# Self-Test: An Antibody Fv Against a DUF1993 Domain-Containing Protein

The target is a DUF1993 domain-containing protein from Hyphomicrobiales; the sequence may be one domain of it. The binder is an antibody Fv, one heavy-chain and one light-chain variable domain. Every structure here is modelled, and every verdict on binding is a prediction computed from a modelled interface, not a measurement.

Target sequence: MSFSVYDITVPVMVHGLNVMDDYLDDAQALERSKGFEPGRVLGERLAPDMLTFGEQFSVSCNKVEAHMAKLMQHDPPTPRNTPMVYPALKGRLLETRGFLQNVQLDEIAGAQSHTYELTPPIVRGWFGGDDYIRHLVLPDFFFHISIAHAILRRLGAKIGKRNYLGNLTQQSGGDYS

Starting design, heavy chain then light chain: VH: QVQLVQSGAEVKKPGSSVKVSCKASGGSISDSPISWVRQAPGQGLEWMGWIFSLSESTNYAQKFQGRVIITADESSNTAYMELNSLKSEDTAVYYCAKSGNSLDFQGKPALSYILAIWGQGTMVTVSS VL: DIVLTQTPLSLPVSLGDQASISCRSSQSLLIYNGNSILHWYLQKPGQSPKLLIYKASNRASGVPDRFSGSGSGTDFTLKISRVEAEDLGVYFCSQERYLRPATFGAGTKLELK

A model of the two together, with the target as the first chain:
């Protein structure tokens, strides 16, 4: 059995976005338990030149839309500046999961057969479709989830790798939903 | 039950603007998209755009880009559609409609665009 | 843009007849798990549209069993097994797209002979 482009992108990124949704809840819980002002965690970062915790969410959602547009041979949408408040970030995740849920199979069926131009500043060049997905789309997406995890962990959130891996009970033997 | 009540009919001159309101009751204006759809007399339905005010996202049909502004006021639980530079062909009934959430692969809420709840419509007549 | 073509544009019936309305999409609307993102609305005379069928075959809450939707990909059908007076009006098919234009079919008027 082989995986289609759909199988390795859409459900994989929906799963990751659901981990991010849980991390927003974990951030709010941390603020309450530590006595932080609401929204304090959203402004936290690992280094001065890195995106904040809140920005990890907005950038991830924008990148999901941009990468999927490229795979579908459409112009990417203009990146959106989501307000740095919990309800707005939750709303952005709702939108992005809705977008992924409605990706039409015909629009991505041939994506592995195309070549994809990399845009500056990364590199001027081309990926084959498989390499674009394996080496850019998926790693780029999961980088931001990993940084969000690390920011929460540094601030004392009681999370670990199991939280990052998300809900695994939806494997073939566990048809729970 | 969520209900949408729109502002009353309007008569406008060409070149002017109209702003139609859409007030929600029994639910929030902000937790799902509010779409605007119009119907010229004897014609079909035409999507104009939507707002998802929770994330401050809007999306406009290209035909209306630059002439339409869709907004929401969460404190009054009301969405608005403003159409500028009116022409006689803008004579139509304007509807607002609210979507519900769907479920994703893991049973969690995800946004949908299924127009589940409609306002009563607002007739806008553009004549000199 | 996706074009939805409805046939017929007018469907005269007698009460109790079976009615069938077609909607054809210019592109496939098929998504994961075999679902298609196509919806049906009914607009009764003088009223706003109401959701009837979503995702090709799912009846909205309160919609009678005599309404059924079928089809997948590009070809869709709405059937009414036994037309009643309250079923008269204009039926629209619709496709939804997040971040791209939604479109409606031109409508099918179900009316008495």
């Amino acid at each position: 059995m082989s995986f289609s482009v759909y199988d390795i992108t859409v459900p994989v990124m929906v799963h990751g976005l659901n981990v991010m949704d849980d991390y927003l809840d974990d951030a709010q819980a941390l603020e309450r338990s530590k006595g932080f002002e609401p929204g304090r965690v959203l402004g936290e970062r690992l280094a001065p030149d890195m995106l904040t915790f809140g920005e990890q969410f907005s950038v991830s959602c924008n990148k999901v839309e941009a990468h999927m547009a490229k795979l579908m041979q459409h112009d990417p949408p203009t990146p959106r500046n989501t307000p740095m408040v919990y309800p707005a970030l939750k709303g952005r995740l709702l939108e992005t999961r809705g977008f992924l849920q409605n990706v039409q199979l015909d629009e991505i069926a041939g994506a592995q057969s195309h070549t994809y131009e990399l845009t500056p500043p990364i590199v001027r060049g081309w990926f084959g479709g498989d390499d674009y997905i394996r080496h850019l789309v998926l790693p780029d997406f999961f980088f931001h989830i990993s940084i969000a995890h690390a920011i929460l962990r540094r601030l004392g959130a009681k999370i670990g790798k199991r939280n990052y891996l998300g809900n695994l009970t939806q494997q073939s033997g566990g048809d729970y939903s | 039950q969520v209900q949408l009540v729109q502002s009353g009919a309007e008569v406008k001159k060409p070149g002017s603007s109209v702003k139609v309101s859409c007030k929600a009751s029994g639910g929030s204006i902000s937790d799902s998209p509010i779409s605007w759809v119009r119907q010229a007399p004897g014609q079909g339905l035409e999507w104009m755009g939507w707002i998802f005010s929770l994330s401050e996202s809007t999306n406009y049909a290209q035909k209306f880009q630059g002439r339409v502004i869709i907004t929401a006021d969460e404190s009054s639980n009301t969405a608005y559609m403003e159409l500028n530079s009116l022409k006689s062909e803008d004579t139509a009934v304007y509807y607002c409609a609210k979507s519900g959430n769907s479920l994703d692969f893991q049973g969690k809420p995800a946004l949908s665009y299924i127009l589940a709840i409609w306002g009563q419509g607002t007739m806008v007549t553009v004549s000199s | 843009d996706i074009v939805l073509t409805q046939t017929p544009l007018s469907l005269p019936v007698s009460l109790g007849d079976q009615a069938s309305i077609s909607c054809r999409s210019s592109q496939s609307l098929l998504i994961y798990n075999g679902n298609s993102i196509l919806h049906w609305y009914l607009q009764k005379p003088g009223q706003s549209p109401k959701l009837l069928i979503y995702k090709a075959s799912n009846r909205a809450s309160g919609v009678p069993d005599r309404f059924s939707g079928s089809g997948s990909g590009t070809d869709f059908t709405l059937k009414i097994s036994r037309v009643e007076a309250e079923d008269l009006g204009v039926y629209f098919c619709s496709q939804e797209r997040y971040l791209r234009p939604a479109t409606f079919g031109a409508g099918t008027k179900l009316e008495l002979k």

Residues are numbered sequentially along each chain.

## The starting design

The modelled site is mostly helical. Heavy-chain CDR-H2 lies over target residues Pro83 to Glu95, where Phe52 and Leu54 pack and Ser55 and Ser57 hydrogen-bond to Glu95. CDR-H3 reaches a patch formed by target Val10, Pro11, Val14, Asn18, Arg97 and Gln101. The light chain covers the other side: CDR-L1 runs along target Asn102 to Asp106, and CDR-L3 meets Glu65, His74, Glu95, Phe99 and Glu107.

Each mutation is made on the template, meaning the best design so far. Try to answer each question before reading on.

## Heavy-chain Ser55 to Tyr

Q: Ser55 sits in CDR-H2. Does heavy-chain Ser55 to Tyr improve complementarity at the interface with the target?

A: No, predicted binding worsens by a large margin, and the template stays as it is. Ser55 packs on target Gly91 and hydrogen-bonds to Glu95. With Tyr55 the model finds no placement it can trust, so the new contacts cannot be read. The likely reason is size: a bulky ring replaces a very small side chain.

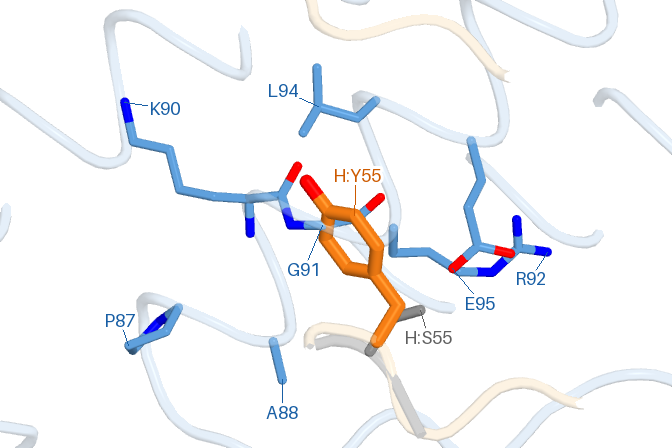
Heavy-chain Ser55 to Tyr laid onto the earlier design's pose, with the old side chain gray, the new one orange and target residues, including Gly91 and Glu95, blue. Only one of the repeated predictions is pictured each time, with dashes for its possible hydrogen bonds; the description keeps to bonds found in a majority of the models.

## Light-chain Arg100 to Tyr

Q: Arg100 sits in CDR-L3. Give a verdict on light-chain Arg100 to Tyr: tighter, looser, or same binding?

A: Tighter, by prediction, and this design becomes the new template. Arg100 packs on and hydrogen-bonds to target His74 and forms a salt bridge with Glu107. Tyr100 gives up the salt bridge, keeps both contacts with His74 and adds packing on Met72. Elsewhere, light-chain Gln27 gains hydrogen bonds to Gln104 and Glu107, while heavy-chain Leu111 loses a backbone pairing with Leu94. An aromatic ring probably suits the Met72 and His74 surface better than a charged, flexible chain.

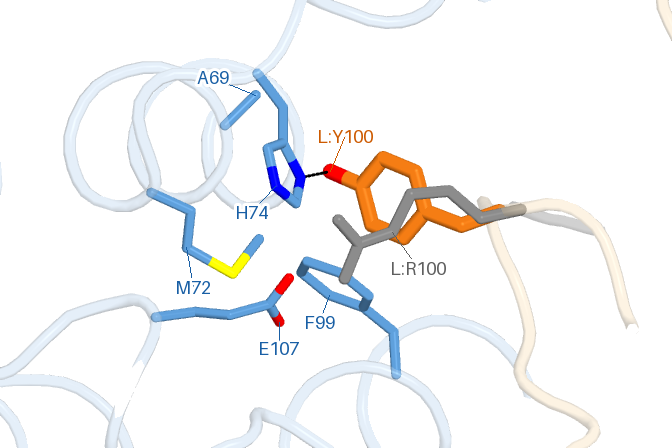
Light-chain Arg100 to Tyr, shown with target residues Ala69, Met72, His74, Phe99 and Glu107.

## Heavy-chain Ala110 to Gly

Q: Ala110 sits in CDR-H3. Does heavy-chain Ala110 to Gly weaken binding?

A: No, predicted binding looks about the same, and the template is kept. Ala110 makes only slight contact with target Leu94, Arg97, Gly98 and Gln101; Gly110 keeps only a light touch on Leu94. Light-chain Tyr98 gains a hydrogen bond to Glu65. The methyl group that is lost probably contributes little.

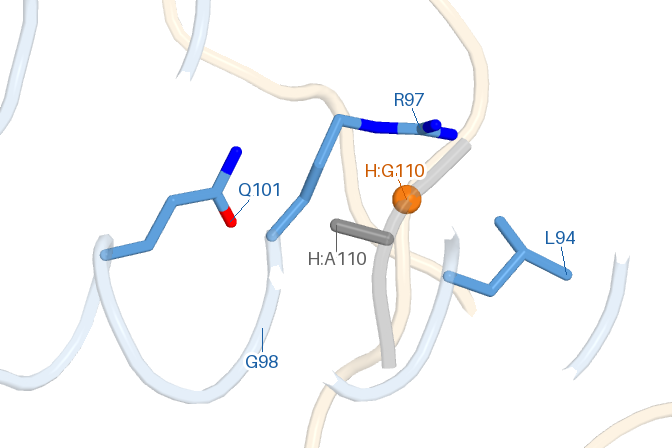
Heavy-chain Ala110 to Gly, shown with target residues Leu94, Arg97, Gly98 and Gln101.

## Light-chain Tyr32 to Ala

Q: Tyr32 sits in CDR-L1. Does light-chain Tyr32 to Ala bring about stronger binding than that of the template?

A: No; predicted binding roughly matches the template, which carries on. Tyr32 packs on target Tyr6, and the much smaller Ala32 still does. Heavy-chain Leu103 loses its backbone hydrogen bond to Gln101. Most of the tyrosine ring seems dispensable here.

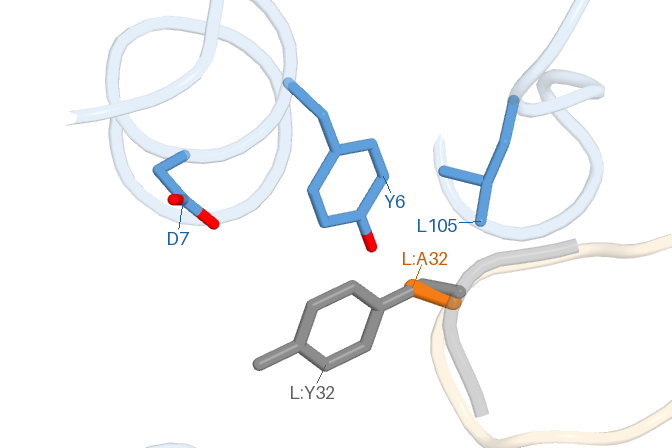
Light-chain Tyr32 to Ala, shown with target residues Tyr6, Asp7 and Leu105.

## Heavy-chain Phe105 to Leu

Q: Phe105 sits in CDR-H3. Does heavy-chain Phe105 to Leu improve complementarity at the interface with the target?

A: No, predicted binding is about unchanged, and the template stays. Phe105 packs on target Val10, Pro11, Val14 and Gln101. Leu105 drops Val10 but keeps the other three, and its backbone gains hydrogen bonds to Gln101 and Gly173. Heavy-chain Asp104 and Leu111 and light-chain Tyr32 also gain contacts. Both side chains are hydrophobic, which may be what this patch mainly asks for.

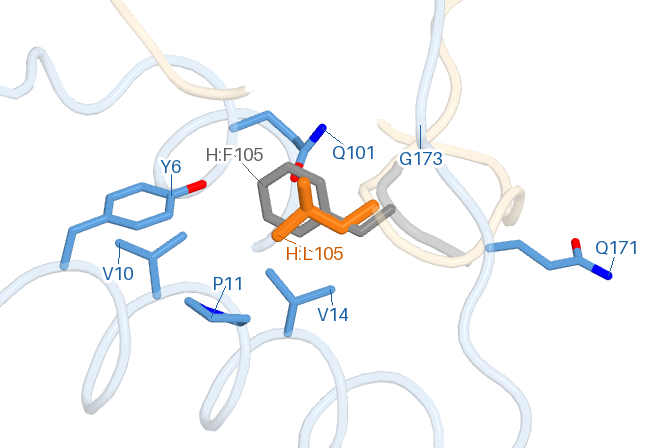
Heavy-chain Phe105 to Leu, shown with target residues including Val10, Pro11, Val14, Gln101 and Gly173.

## Heavy-chain Leu54 to Val

Q: Leu54 sits in CDR-H2. Give a verdict on heavy-chain Leu54 to Val: tighter, looser, or same binding?

A: About the same, by prediction, so the template does not change. Leu54 packs on target Pro87 and Gly91; the shorter Val54 keeps Pro87 and loses Gly91. The hydrophobic character survives, which may be enough.

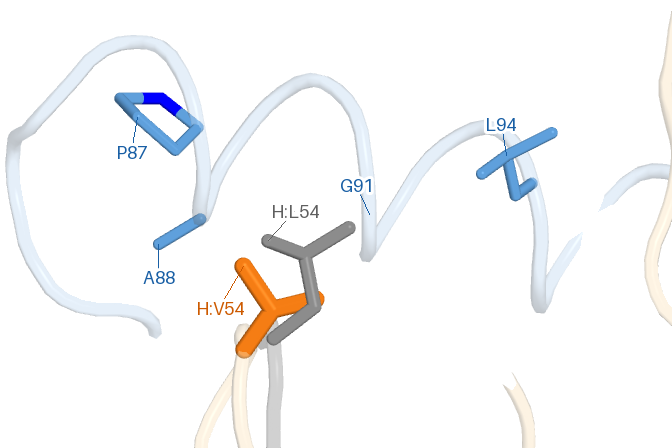
Heavy-chain Leu54 to Val, shown with target residues Pro87, Ala88, Gly91 and Leu94.

## Light-chain Leu30 to Ala

Q: Leu30 sits in CDR-L1. Does light-chain Leu30 to Ala weaken binding?

A: No, predicted binding looks much the same, and the template is retained. Leu30 pairs with target Leu105 backbone to backbone and also packs on it. Ala30 keeps the pairing and loses the packing, while light-chain Tyr98 gains a hydrogen bond to Glu65. The backbone pairing does not depend on the leucine side chain.

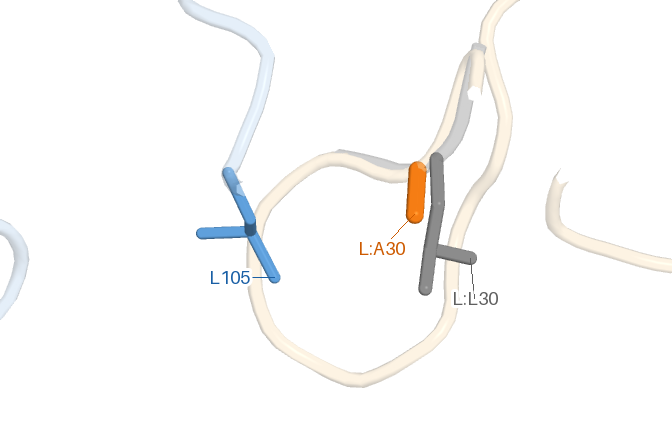
Light-chain Leu30 to Ala, shown with target residue Leu105.

## Heavy-chain Ser55 to Asn

Q: Back in CDR-H2, does heavy-chain Ser55 to Asn bring about stronger binding than that of the template?

A: No, predicted binding weakens, and the template keeps Ser55. Asn55 retains the packing on target Gly91 and the hydrogen bond to Glu95, and adds packing on Ala88 and Arg92. Heavy-chain Leu111 and light-chain Tyr32 gain backbone hydrogen bonds to the target as well. The contact list therefore does not explain the loss; one possibility is that even a modest increase in size is poorly tolerated.

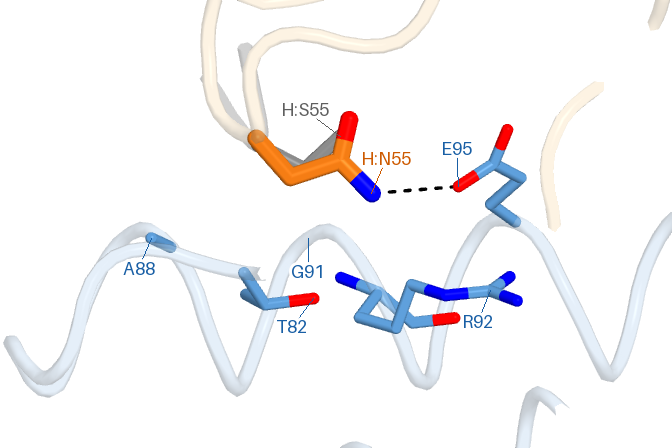
Heavy-chain Ser55 to Asn, shown with target residues Thr82, Ala88, Gly91, Arg92 and Glu95.

## Heavy-chain Asp104 to Val

Q: Asp104 sits in CDR-H3. Does heavy-chain Asp104 to Val improve complementarity at the interface with the target?

A: Yes, predicted binding improves, and this design becomes the new template. Asp104 packs on target Val14, hydrogen-bonds to Asn18 and forms a salt bridge with Arg97. Val104 loses all of these and only grazes Gln101. Its neighbours shift: heavy-chain Phe105 trades Pro11 for Leu100, and Gln106 gives up a hydrogen bond to His15 but packs on Pro11 and bonds to its backbone. Heavy-chain Leu103 loses its backbone bond to Gln101. The gain may come from no longer having to strip water from a charged side chain, though the contacts alone do not prove it.

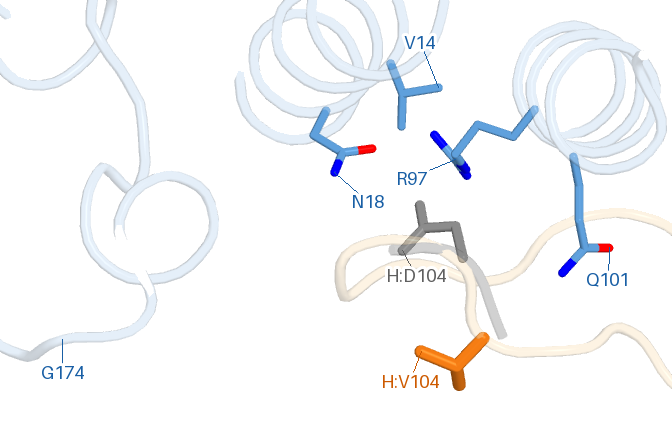
Heavy-chain Asp104 to Val, shown with target residues Val14, Asn18, Arg97, Gln101 and Gly174.

## Light-chain Leu30 to Lys

Q: Give a verdict on light-chain Leu30 to Lys in CDR-L1: tighter, looser, or same binding?

A: About the same, by prediction, and the template stands. Lys30 keeps the backbone pairing with target Leu105 but not the packing. Heavy-chain Tyr113 loses packing on Gly98, and light-chain Ile31 and Arg97 each lose a contact with Gln104. Even a charged side chain seems acceptable here.

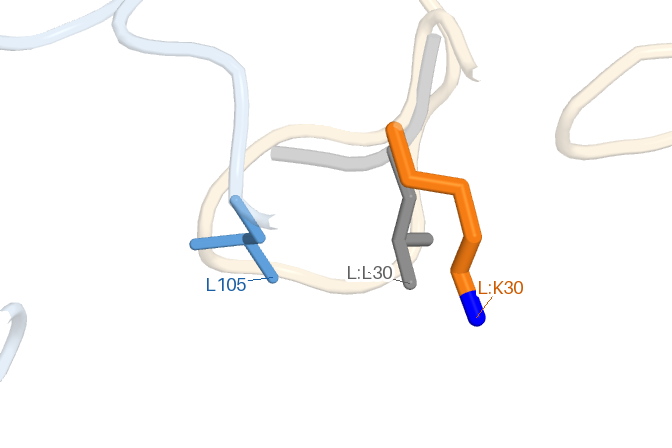
Light-chain Leu30 to Lys, shown with target residue Leu105.

## Light-chain Leu30 to Ser

Q: Does light-chain Leu30 to Ser weaken binding?

A: No, predicted binding is little affected, and Leu30 stays in the template. Ser30 again keeps the backbone pairing with target Leu105 and loses the side-chain packing. Light-chain Tyr32 gains packing on Gly174. A small polar group appears to serve as well as leucine.

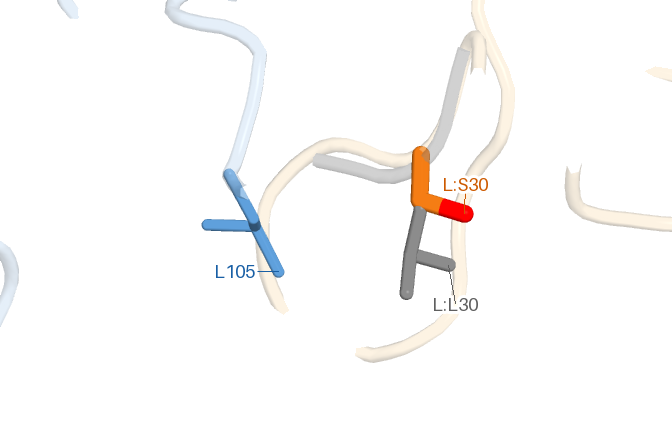
Light-chain Leu30 to Ser, shown with target residue Leu105.

## Light-chain Tyr98 to Phe

Q: Tyr98 sits in CDR-L3. Does light-chain Tyr98 to Phe bring about stronger binding than that of the template?

A: No; predicted binding is about level with the template, which is kept. Tyr98 hydrogen-bonds to target Glu65, Arg80 and Glu95 and packs on Glu95 and Phe99. Phe98 cannot make those side-chain hydrogen bonds, but it keeps the packing and extends it to Arg80. Two contacts elsewhere are lost, heavy-chain Ser57 to Arg80 and light-chain Ile37 to Gln104. The aromatic ring probably matters more than the hydroxyl.

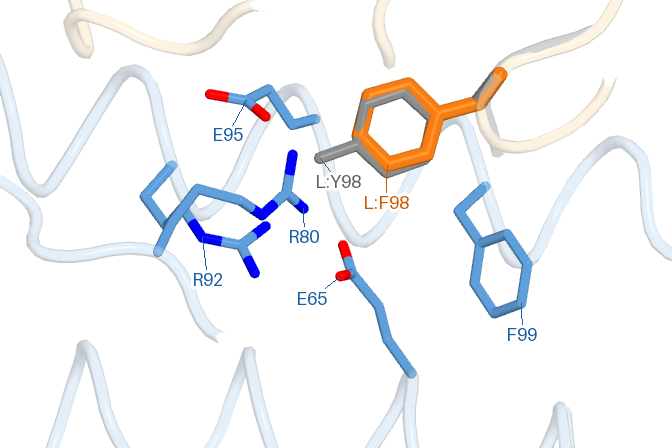
Light-chain Tyr98 to Phe, shown with target residues Glu65, Arg80, Arg92, Glu95 and Phe99.

## Heavy-chain Ser55 to Trp

Q: Does heavy-chain Ser55 to Trp improve complementarity at the interface with the target?

A: No, predicted binding worsens, and Ser55 remains in the template. Trp55 keeps the hydrogen bond to target Glu95 and packs widely, on Arg80, Thr82, Pro83, Ala88, Gly91, Arg92 and Glu95. More contact does not mean a better prediction here; the bulk may cost more than the added packing returns.

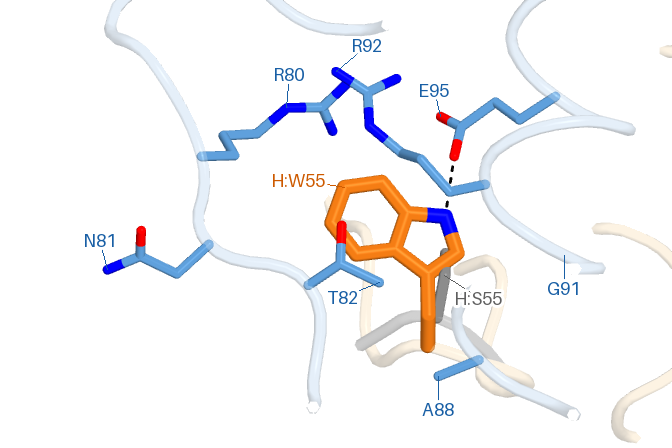
Heavy-chain Ser55 to Trp, shown with target residues including Arg80, Thr82, Ala88, Gly91, Arg92 and Glu95.

## Light-chain Ile31 to Val

Q: Ile31 sits in CDR-L1. Give a verdict on light-chain Ile31 to Val: tighter, looser, or same binding?

A: About the same, by prediction, so the template carries on. Both side chains pack on target Asn102 and Gln104, although light-chain Ile37 loses its packing on Gln104. The two are similar in shape and equally hydrophobic.

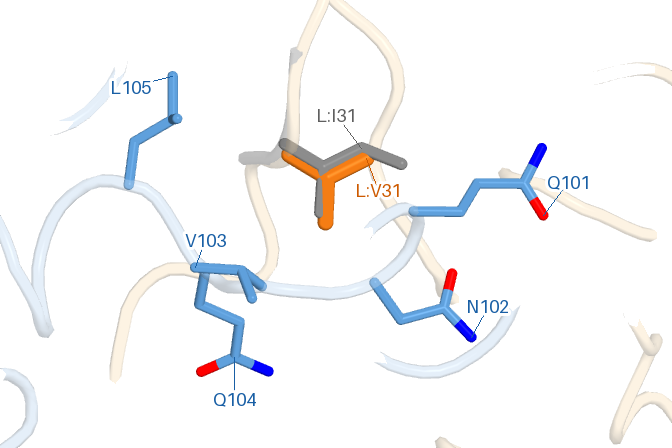
Light-chain Ile31 to Val, shown with target residues Gln101, Asn102, Val103, Gln104 and Leu105.

## Light-chain Leu30 to Ile

Q: Does light-chain Leu30 to Ile weaken binding?

A: No, predicted binding looks about the same, and the template is unchanged. Ile30 keeps the backbone pairing with target Leu105 but not the packing. Heavy-chain Phe52 gains packing on Leu94 and light-chain Tyr32 on Gly173, while light-chain Ile31 and Ile37 lose theirs on Gln104.

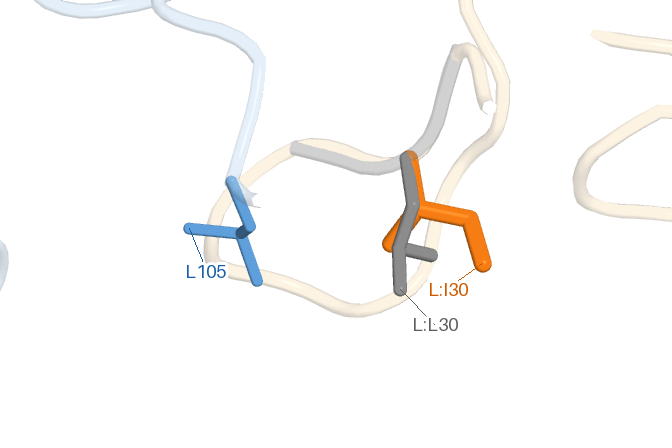
Light-chain Leu30 to Ile, shown with target residue Leu105.

## Light-chain Ser28 to Asn

Q: Ser28 sits in CDR-L1. Does light-chain Ser28 to Asn bring about stronger binding than that of the template?

A: No; predicted binding roughly equals the template's, and Ser28 stays. Ser28 packs on target Asp106; Asn28 does too and adds a hydrogen bond to it. Light-chain Tyr98 also gains packing on Arg80. The extra polar contact may be offset by the cost of removing water from both partners.

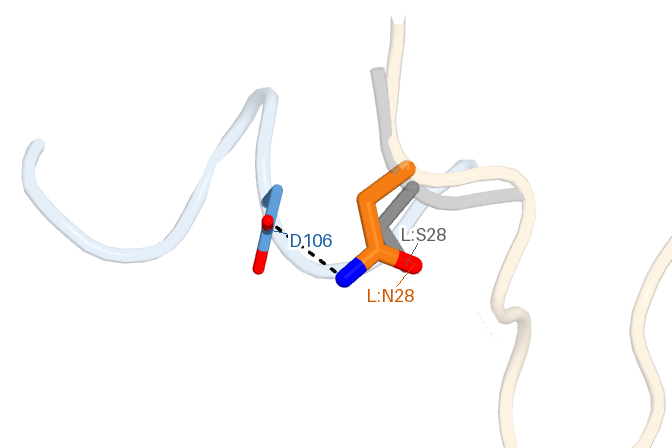
Light-chain Ser28 to Asn, shown with target residue Asp106.

## Light-chain Leu29 to Met

Q: Leu29 sits in CDR-L1. Does light-chain Leu29 to Met improve complementarity at the interface with the target?

A: No, predicted binding is about unchanged, and the template keeps Leu29. Either side chain makes only marginal contact with target Gln104, so there is little here for the swap to alter.

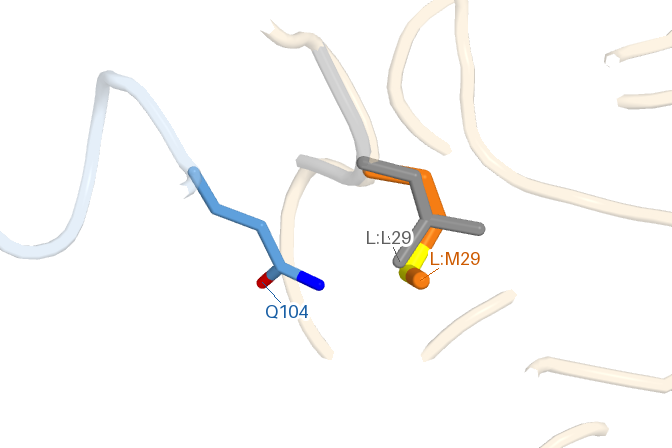
Light-chain Leu29 to Met, shown with target residue Gln104.

## The best design

The best design carries two mutations, light-chain Arg100 to Tyr and heavy-chain Asp104 to Val. Its predicted binding is far better than that of the starting design.

Final design, heavy chain then light chain: VH: QVQLVQSGAEVKKPGSSVKVSCKASGGSISDSPISWVRQAPGQGLEWMGWIFSLSESTNYAQKFQGRVIITADESSNTAYMELNSLKSEDTAVYYCAKSGNSLVFQGKPALSYILAIWGQGTMVTVSS VL: DIVLTQTPLSLPVSLGDQASISCRSSQSLLIYNGNSILHWYLQKPGQSPKLLIYKASNRASGVPDRFSGSGSGTDFTLKISRVEAEDLGVYFCSQERYLYPATFGAGTKLELK

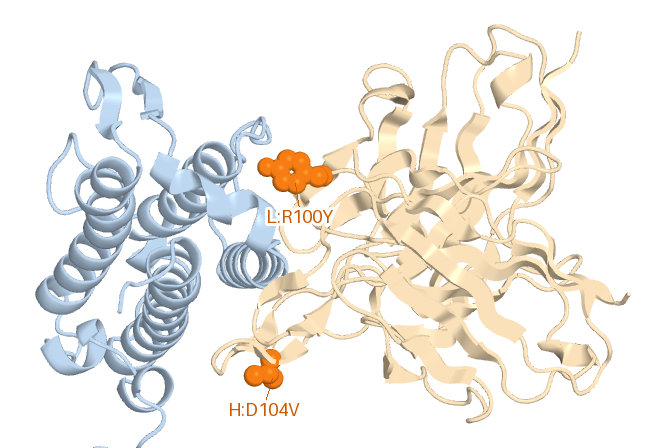
The whole final complex, with the target pale blue, the binder pale orange and the side chains that differ from the start shown as orange spheres.

## What this target wants from a binder

The predictions favor a small residue at heavy-chain 55, facing target Gly91 and Glu95. Tyr, Asn and Trp all do worse than Ser there, even where the hydrogen bond to Glu95 survives, so bulk is best avoided. At light-chain 100, they favor an aromatic tyrosine against target Met72 and His74 over an arginine that reaches Glu107. At heavy-chain 104, they favor a hydrophobic valine over aspartate, despite the lost salt bridge with Arg97; a charge pair on paper is no guarantee of a gain.

Other positions look tolerant. Light-chain 30 accepts Ala, Lys, Ser or Ile, and its backbone pairing with target Leu105 persists in each. Heavy-chain 54 and 105 and light-chain 31 accept another hydrophobic residue; polar ones are untested there. Light-chain 98 works with Tyr or Phe, so an aromatic ring is a sensible choice. Heavy-chain 110 and light-chain 28, 29 and 32 also accept the single change tried at each.

The broader lesson is to avoid counting contacts as if each were worth the same. Several mutations add contacts without improving the prediction, and heavy-chain Asp104 to Val improves it while giving up direct ones.